Q: The target is an NAD-dependent epimerase/dehydratase domain-containing protein from Actinomycetota, and the binder is a nanobody.

Target: MGDAVPHVLIVGAGDTGLTLATMLSSAGLPVSTLNRSGRSIDAATALVGDLADSASLVGLPSADVVVFTTAPPSRDDEGYRTAYLDGPQRLLDALPSEPTRAVLTSTTGVYGADDGRWVTATTPPDPSRSTATIVIEGEAALSHRVPTTVVRSAGIWRHPRDARPLDESRAS

Starting design: QVQLQESGGGLVQAGGSLRLSCAASGNDFDLYNMGWYRQAPGKEREFVAAIILGVLELYADSVKGRFTISRDNAKNTVYLQMNSLKPEDTAVYYCASFDREYWGQGTQVTVSS

The predicted pose of the binder on its target:
């Protein structure tokens, strides 16, 4: 047992978060998971809490790195604020100390792609510009508080729906 | 099906530098979740550095500020730049893929005082 290694807190209950928890635990890093259901893996410390509710975020351990893998609980401004802006701020406020790094993962592109198609698959109802603004604001707010890396999924192109080539006309 | 091959080890004097390479071969492999470990004689293998999600670099405390992990997807290669080497860094260094549990065969690094 030797050198000190960073503790990683993974926020979110989806497959992305649990896959990451598994990889980090296999790498020998201590991992905690935080989500509303307590869903986790055996090798990680399971924590229960809701980013929409500051009172639920008590007794949290310190962490060196926080990885947000949360999805909006609703497809409106409040859901997006919980996932990307207000929720992460509530979490950081609830931690016993500031982490040294944060990662914000997002499957929602700044330009609204959602099912592997940027424009054509987005459908005639356009993505809300206010939700895209909230994501950008959340990324900025988190970055001002702690060194933050943003990871946006490229898997949109390979979703089970189909594999369609990039369509230049979608921009108009 | 993934094979990982480390290289770049050798003998170096304390205070010197080495760059280790980990070349990956095999189908459908990417370098988004890779790490470096080391094992000194008679000791257990210990974590050195990792790159996670292609962007998050993590380091053991003993190597922070001296070692840098990086990747070059065009060459299918992960690197460990090791500066300000100390005798305590003497070990066999292994690279690993976290999501597929593949390990390389190791490369010896020896730091003389």
């Amino acid at each position: 047992m030797g050198d000190a290694v960073p503790h990683v807190l993974i926020v979110g209950a989806g497959d992305t978060g649990l896959t990451l928890a598994t990889m980090l635990s296999s790498a020998g890093l201590p991992v905690s998971t935080l989500n509303r259901s307590g869903r986790s893996i055996d090798a990680a410390t399971a924590l229960v809490g809701d980013l929409a509710d500051s009172a639920s975020l008590v007794g949290l351990p310190s962490a060196d790195v926080v990885v947000f893998t949360t999805a909006p609980p609703s497809r409106d401004d409040e859901g997006y604020r919980t996932a990307y802006l207000d929720g992460p701020q509530r979490l950081l406020d609830a931690l016993p100390s500031e982490p040294t790094r944060a990662v914000l993962t997002s499957t929602t592109g700044v330009y609204g792609a959602d099912d592997g198609r940027w424009v054509t698959a987005t459908t005639p109802p356009d993505p809300s510009r206010s939700t895209a603004t909230i994501v950008i604001e959340g990324e900025a707010a988190l970055s001002h508080r702690v060194p933050t890396t943003v990871v946006r999924s490229a898997g949109i192109w390979r979703h089970p729906r189909d594999a369609r080539p990039l369509d230049e006309s979608r921009a108009s | 099906q993934v094979q990982l091959q480390e290289s770049g080890g050798g003998l170096v004097q304390a205070g010197g530098s080495l760059r280790l390479s980990c070349a990956a071969s095999g189908n459908d492999f990417d370098l988004y979740n890779m790490g470096w470990y080391r094992q000194a004689p008679g000791k257990e293998r210990e974590f050195v550095a990792a790159i996670i999600l292609g962007v998050l670099e993590l380091y053991a405390d003993s190597v922070k500020g001296r070692f840098t992990i990086s990747r070059d997807n065009a060459k299918n290669t992960v690197y460990l730049q090791m500066n300000s080497l100390k005798p305590e860094d003497t070990a066999v260094y292994y690279c690993a893929s976290f999501d597929r549990e593949y390990w390389g065969q190791g490369t010896q690094v020896t730091v003389s005082s």

How does the nanobody sit?

A: The structures and binding effects here are computed, and none is measured. Numbering runs sequentially along each chain, with no antibody scheme. The binder's N33, I52, L53 and F98 cover a target helix bearing L20, M23, L24 and A27, and its Y37 hydrogen-bonds to the A27 backbone. In CDR2, V55 and L56 rest on the target's strand residues T149, V65 and V103. The binder's F47, L58, D61 and S62 meet the target's N-terminal stretch, D3 to P6.

Q: L53 in CDR2 packs against the target's L20. What does L53M do?

A: The mutant is predicted to bind better and becomes the reference. Methionine keeps L20 and also reaches the target's W118 and W157. Its longer, unbranched chain probably suits the space between these hydrophobic residues.

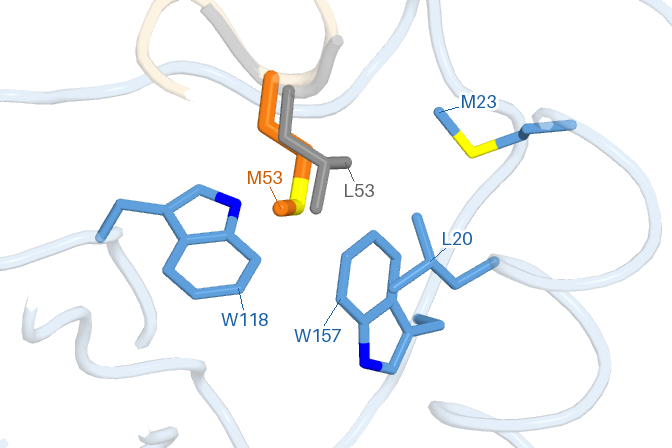
L53M near L20, M23, W118 and W157, with the old side chain gray, the new one orange and target residues blue. Throughout, dashed lines are the polar contacts of just the one model drawn; the text counts only contacts that most of the models share.

Q: D30 in CDR1 forms a salt bridge with the target's R164. How does D30Y fare?

A: Predicted binding is about the same, so the reference stays. The pose shifts and tyrosine lies against the target's P165. Either the new packing offsets the lost salt bridge, or that bridge contributes little.

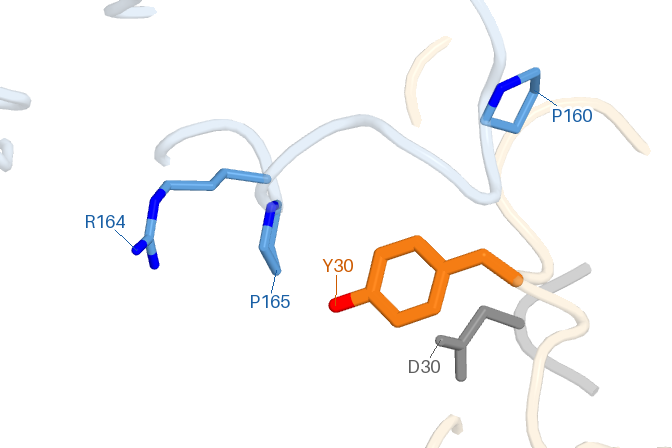
D30Y with the target's P160, R164 and P165.

Q: Back at M53, which touches the target's L20, W118 and W157, what about M53I?

A: Predicted affinity falls sharply, and methionine stays. The pose moves, and isoleucine retains only W157. Leucine, isoleucine and methionine are all hydrophobic, so shape is the likely difference: isoleucine is shorter than methionine and branches closer to the backbone than leucine.

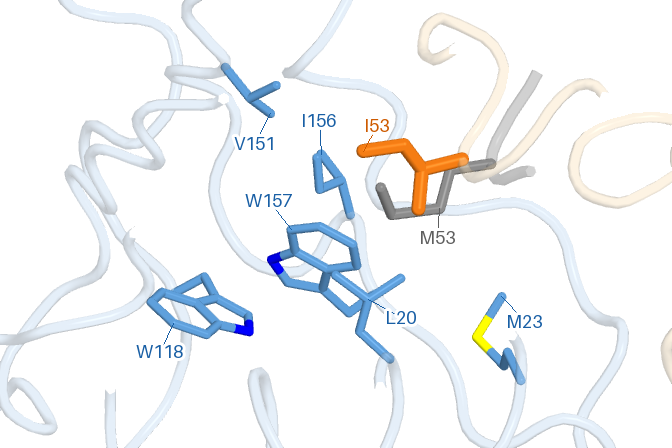
M53I among the target's L20, M23, W118 and W157.

Q: D30 pairs with the target's R164, I52 in CDR2 grazes L20, M23 and L24, and E101 in CDR3 forms a salt bridge with R161. What happens with D30Y/I52V/E101G?

A: This mutant outperforms the reference in silico, and all three mutations carry forward. In a shifted pose, V52 packs against the target's L24, G101 lightly brushes R164 to L166 and R170, and Y30 has no lasting contact. Both salt bridges are gone, so they appear dispensable. Smaller side chains may let the binder settle differently, but no single mutation can take the credit.

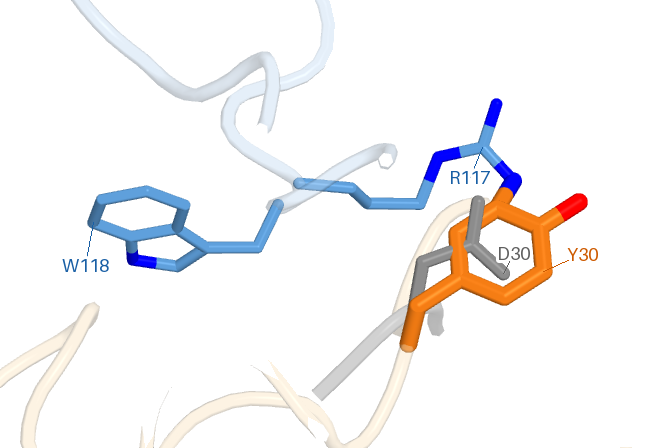
D30Y with the target's R117 and W118.

Q: F29 in CDR1 has no stable target contact, and L58 in CDR2 rests on the target's P6. R100 in CDR3 hydrogen-bonds to R170 through backbone and sits near the like-charged R158. And F29V/L58Q/R100Q?

A: It is expected to be a much weaker binder and is dropped. No reliable pose emerges, so new contacts cannot be described. Glutamine may suit P6 poorly, or F29 may support its own loop, but the three effects cannot be separated.

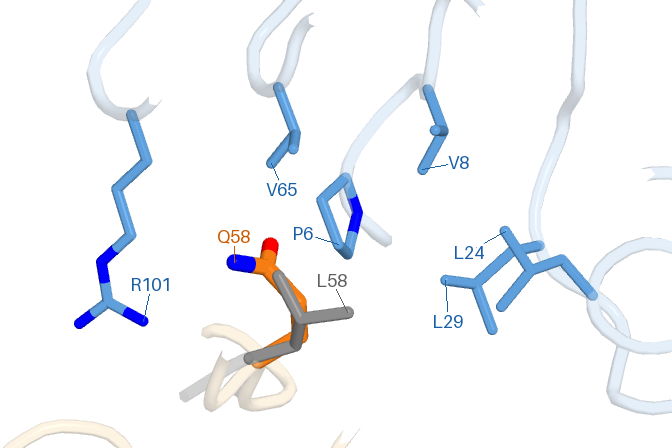
L58Q near the target's P6, V8, L24 and L29.

Q: V52 packs against the target's L24, D99 in CDR3 skims M23, A163 and R164, and R100 bonds to R170. How does V52Y/D99W/R100Q compare?

A: Predicted binding is far weaker, and the reference stands. The binder's placement is uncertain. Two large aromatic side chains could crowd the interface, though R100Q, shared with the previous mutant, could also be responsible.

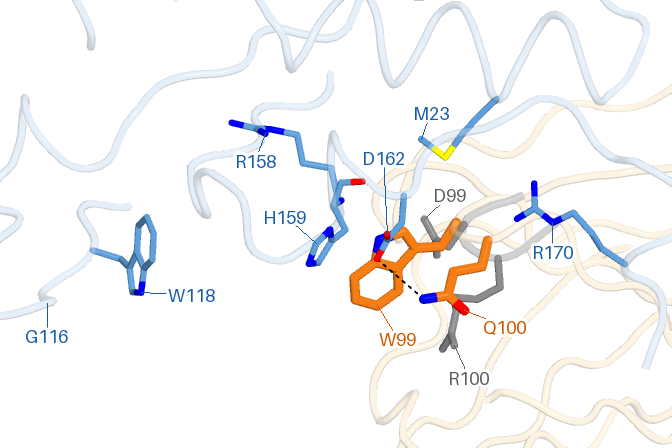
D99W/R100Q near the target's M23, W118, R158 and R170.

Q: L56 in CDR2 lies across the target's strand residues V65, R101 and V103. What comes of L56P?

A: The mutant is predicted to bind much worse, so leucine stays. There is no dependable pose to inspect. Proline has less reach and restricts the backbone, so it probably sacrifices packing, loop shape or both.

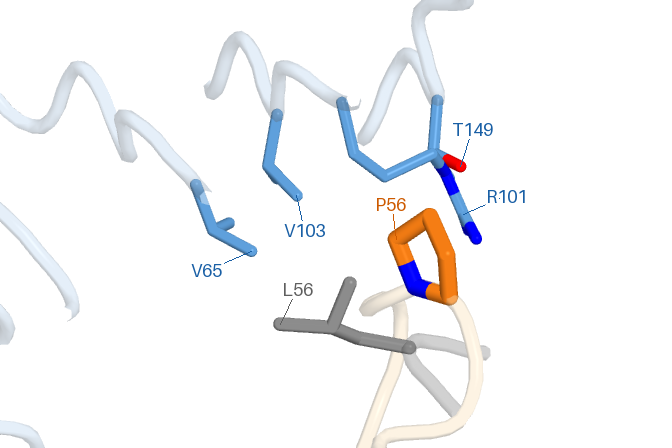
L56P with the target's V65, R101, V103 and T149.

Q: Y30 in CDR1 has no persistent contact with the target. What does Y30R change?

A: Predicted affinity holds about level, and tyrosine is kept. Arginine finds no regular partner either. With acidic, aromatic and basic residues performing alike in their respective comparisons, this position seems tolerant.

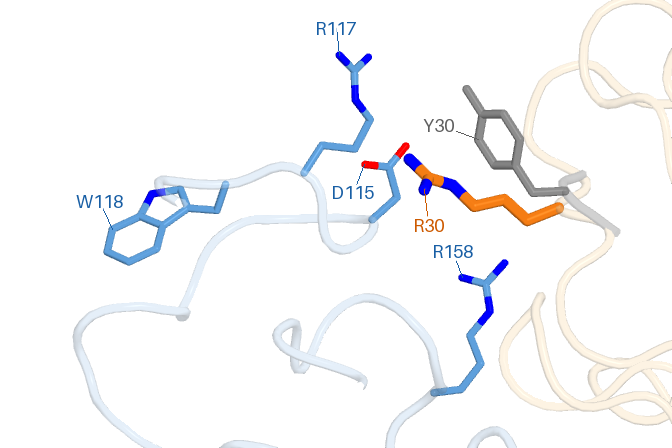
Y30R near the target's D115, R117, W118 and R158.

Q: F29 makes no steady contact, V52 sits on the target's L24, and G101 brushes the loop around P165. What about F29Q/V52Y/G101D?

A: It underperforms badly in silico and is set aside. No trustworthy pose is found. Both mutants containing V52Y fare poorly, which could mean crowding at the target helix. The same is true of both that replace F29, however, and G101D is never tested alone, so the cause stays open.

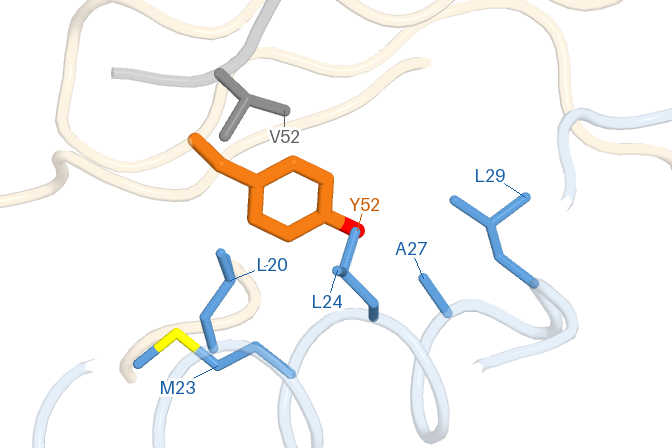
V52Y beside the target's L20, M23, L24 and A27.

Q: Y32 in CDR1 has no consistent target contact in the reference. How does Y32S do?

A: It is predicted to bind about as well, and the reference is unchanged. Serine also makes no lasting contact, suggesting that the ring adds little in this pose.

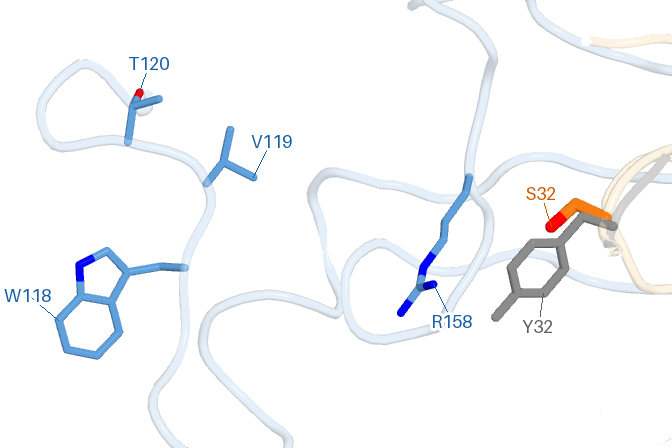
Y32S near the target's W118, V119, T120 and R158.

Q: D99 in CDR3 only grazes the target's M23, A163 and R164. What is the effect of D99G?

A: Predicted binding is much weaker, so aspartate remains. The pose shifts, and glycine makes a backbone hydrogen bond with the target's S26. The contacts do not explain the loss, but glycine's flexibility may unsettle CDR3.

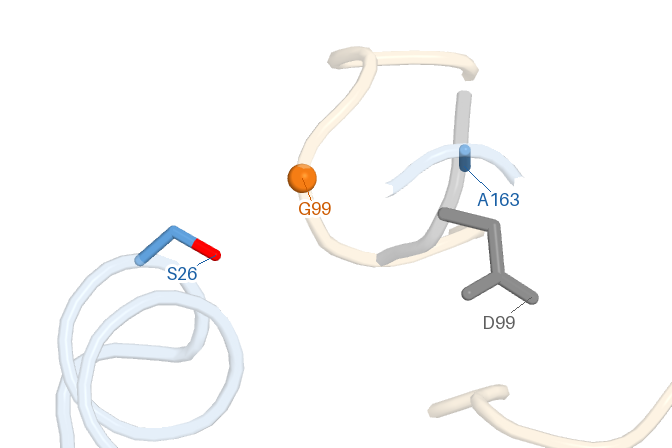
D99G with the target's S26 and A163.

Q: Returning to L56, on the target's V65, R101 and V103, what does L56Y give?

A: Predicted affinity drops steeply, and leucine is retained. The mutant cannot be placed with confidence. Tyrosine may be too bulky here, and taken with proline, this suggests a patch that favors leucine's size and shape.

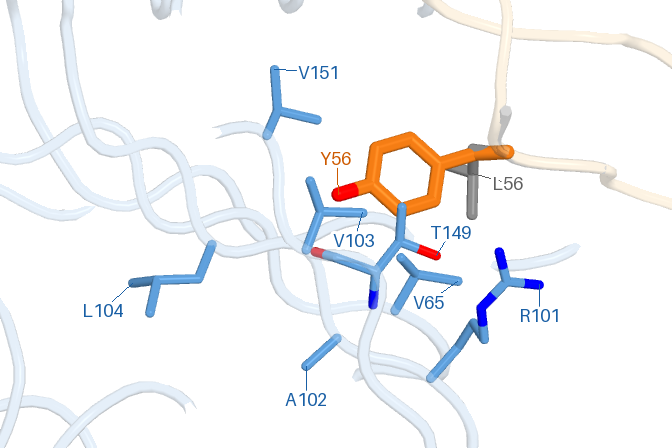
L56Y near the target's V65, R101, V103 and T149.

Q: G101 in CDR3 lightly touches the target's R164, P165, L166 and R170. What happens with G101F?

A: The mutant is expected to be a similarly strong binder, so glycine stays. Phenylalanine packs against the target's S26, and the binder's M53 picks up W118. There appears to be room for a ring, but the extra contacts bring no clear benefit.

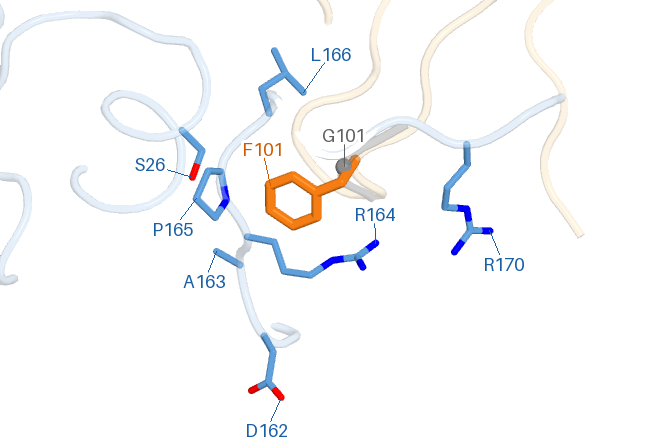
G101F with the target's S26, R164, P165, L166 and R170.

Q: And D99Q, at the aspartate that skims the target's M23, A163 and R164?

A: Predicted binding is essentially unchanged, and the mutation is not kept. Glutamine rests against the target's M23. Since a neutral side chain serves here and glycine does not, having a side chain probably matters more than having a negative charge.

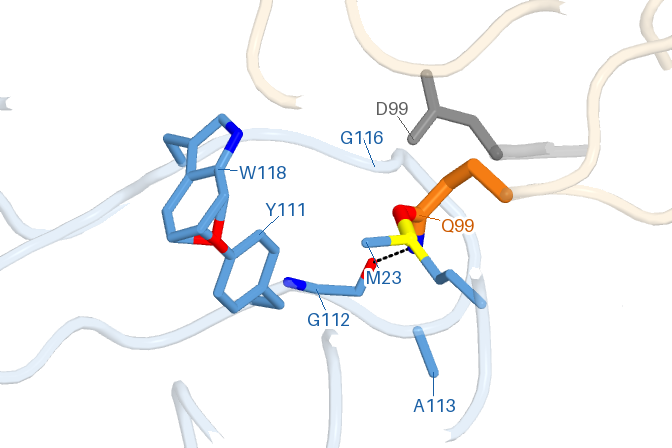
D99Q near the target's M23, Y111 and W118.

Q: F98 in CDR3 packs against the target's M23, A27 and L166. How does F98L fare?

A: It is predicted to bind better and becomes the reference. Leucine keeps M23 and A27 but gives up L166. A smaller aliphatic side chain may fit the helix face more comfortably than a rigid ring, although the contacts alone do not account for the gain.

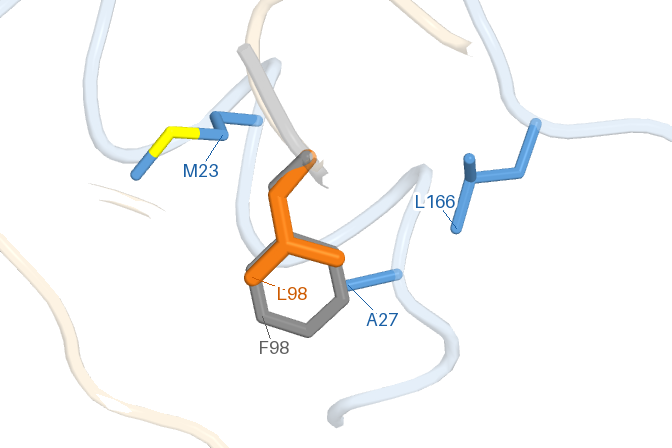
F98L with the target's M23, A27 and L166.

Q: Which design comes out best overall?

A: The one carrying D30Y/I52V/L53M/F98L/E101G. It is predicted to bind far better than the starting design, and its interface is modelled with confidence.

Final design: QVQLQESGGGLVQAGGSLRLSCAASGNDFYLYNMGWYRQAPGKEREFVAAIVMGVLELYADSVKGRFTISRDNAKNTVYLQMNSLKPEDTAVYYCASLDRGYWGQGTQVTVSS

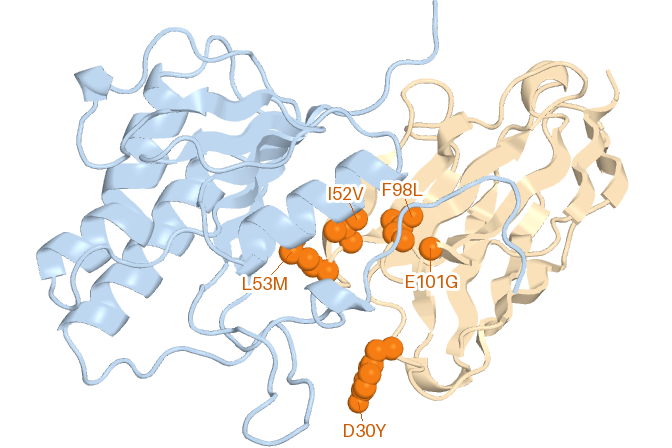
The whole final complex, with the target pale blue, the binder pale orange and side chains that differ from the start as orange spheres.

Q: What does this target want from a binder?

A: The predictions favor well-fitted, mostly aliphatic side chains on the target's helix and neighboring strands. The clearest preferences are methionine at binder position 53, reaching the target's L20, V103 and W157; leucine at 56, on V65 and V103; and leucine at 98, on M23 and A27. Valine at 52 fits against L24, though its own contribution is not isolated.

The framework supplies much of the rest, although these positions are never varied. The binder's F47 covers the target's V5 and L29, D61 and S62 hydrogen-bond to the N-terminal stretch, and Y37 bonds to the A27 backbone. The binder's Y37, A96 and W103 also gather around the target's L166.

Binder positions 30, 32 and 101 tolerate the single substitutions tried, and the salt bridges to the target's R161 and R164 appear unnecessary. The predictions argue against isoleucine at 53, proline or tyrosine at 56, and glycine at 99. They also suggest caution with large aromatics at 52 and 99, aspartate at 101, and replacing F29, L58 or R100, though that evidence comes only from combined mutations.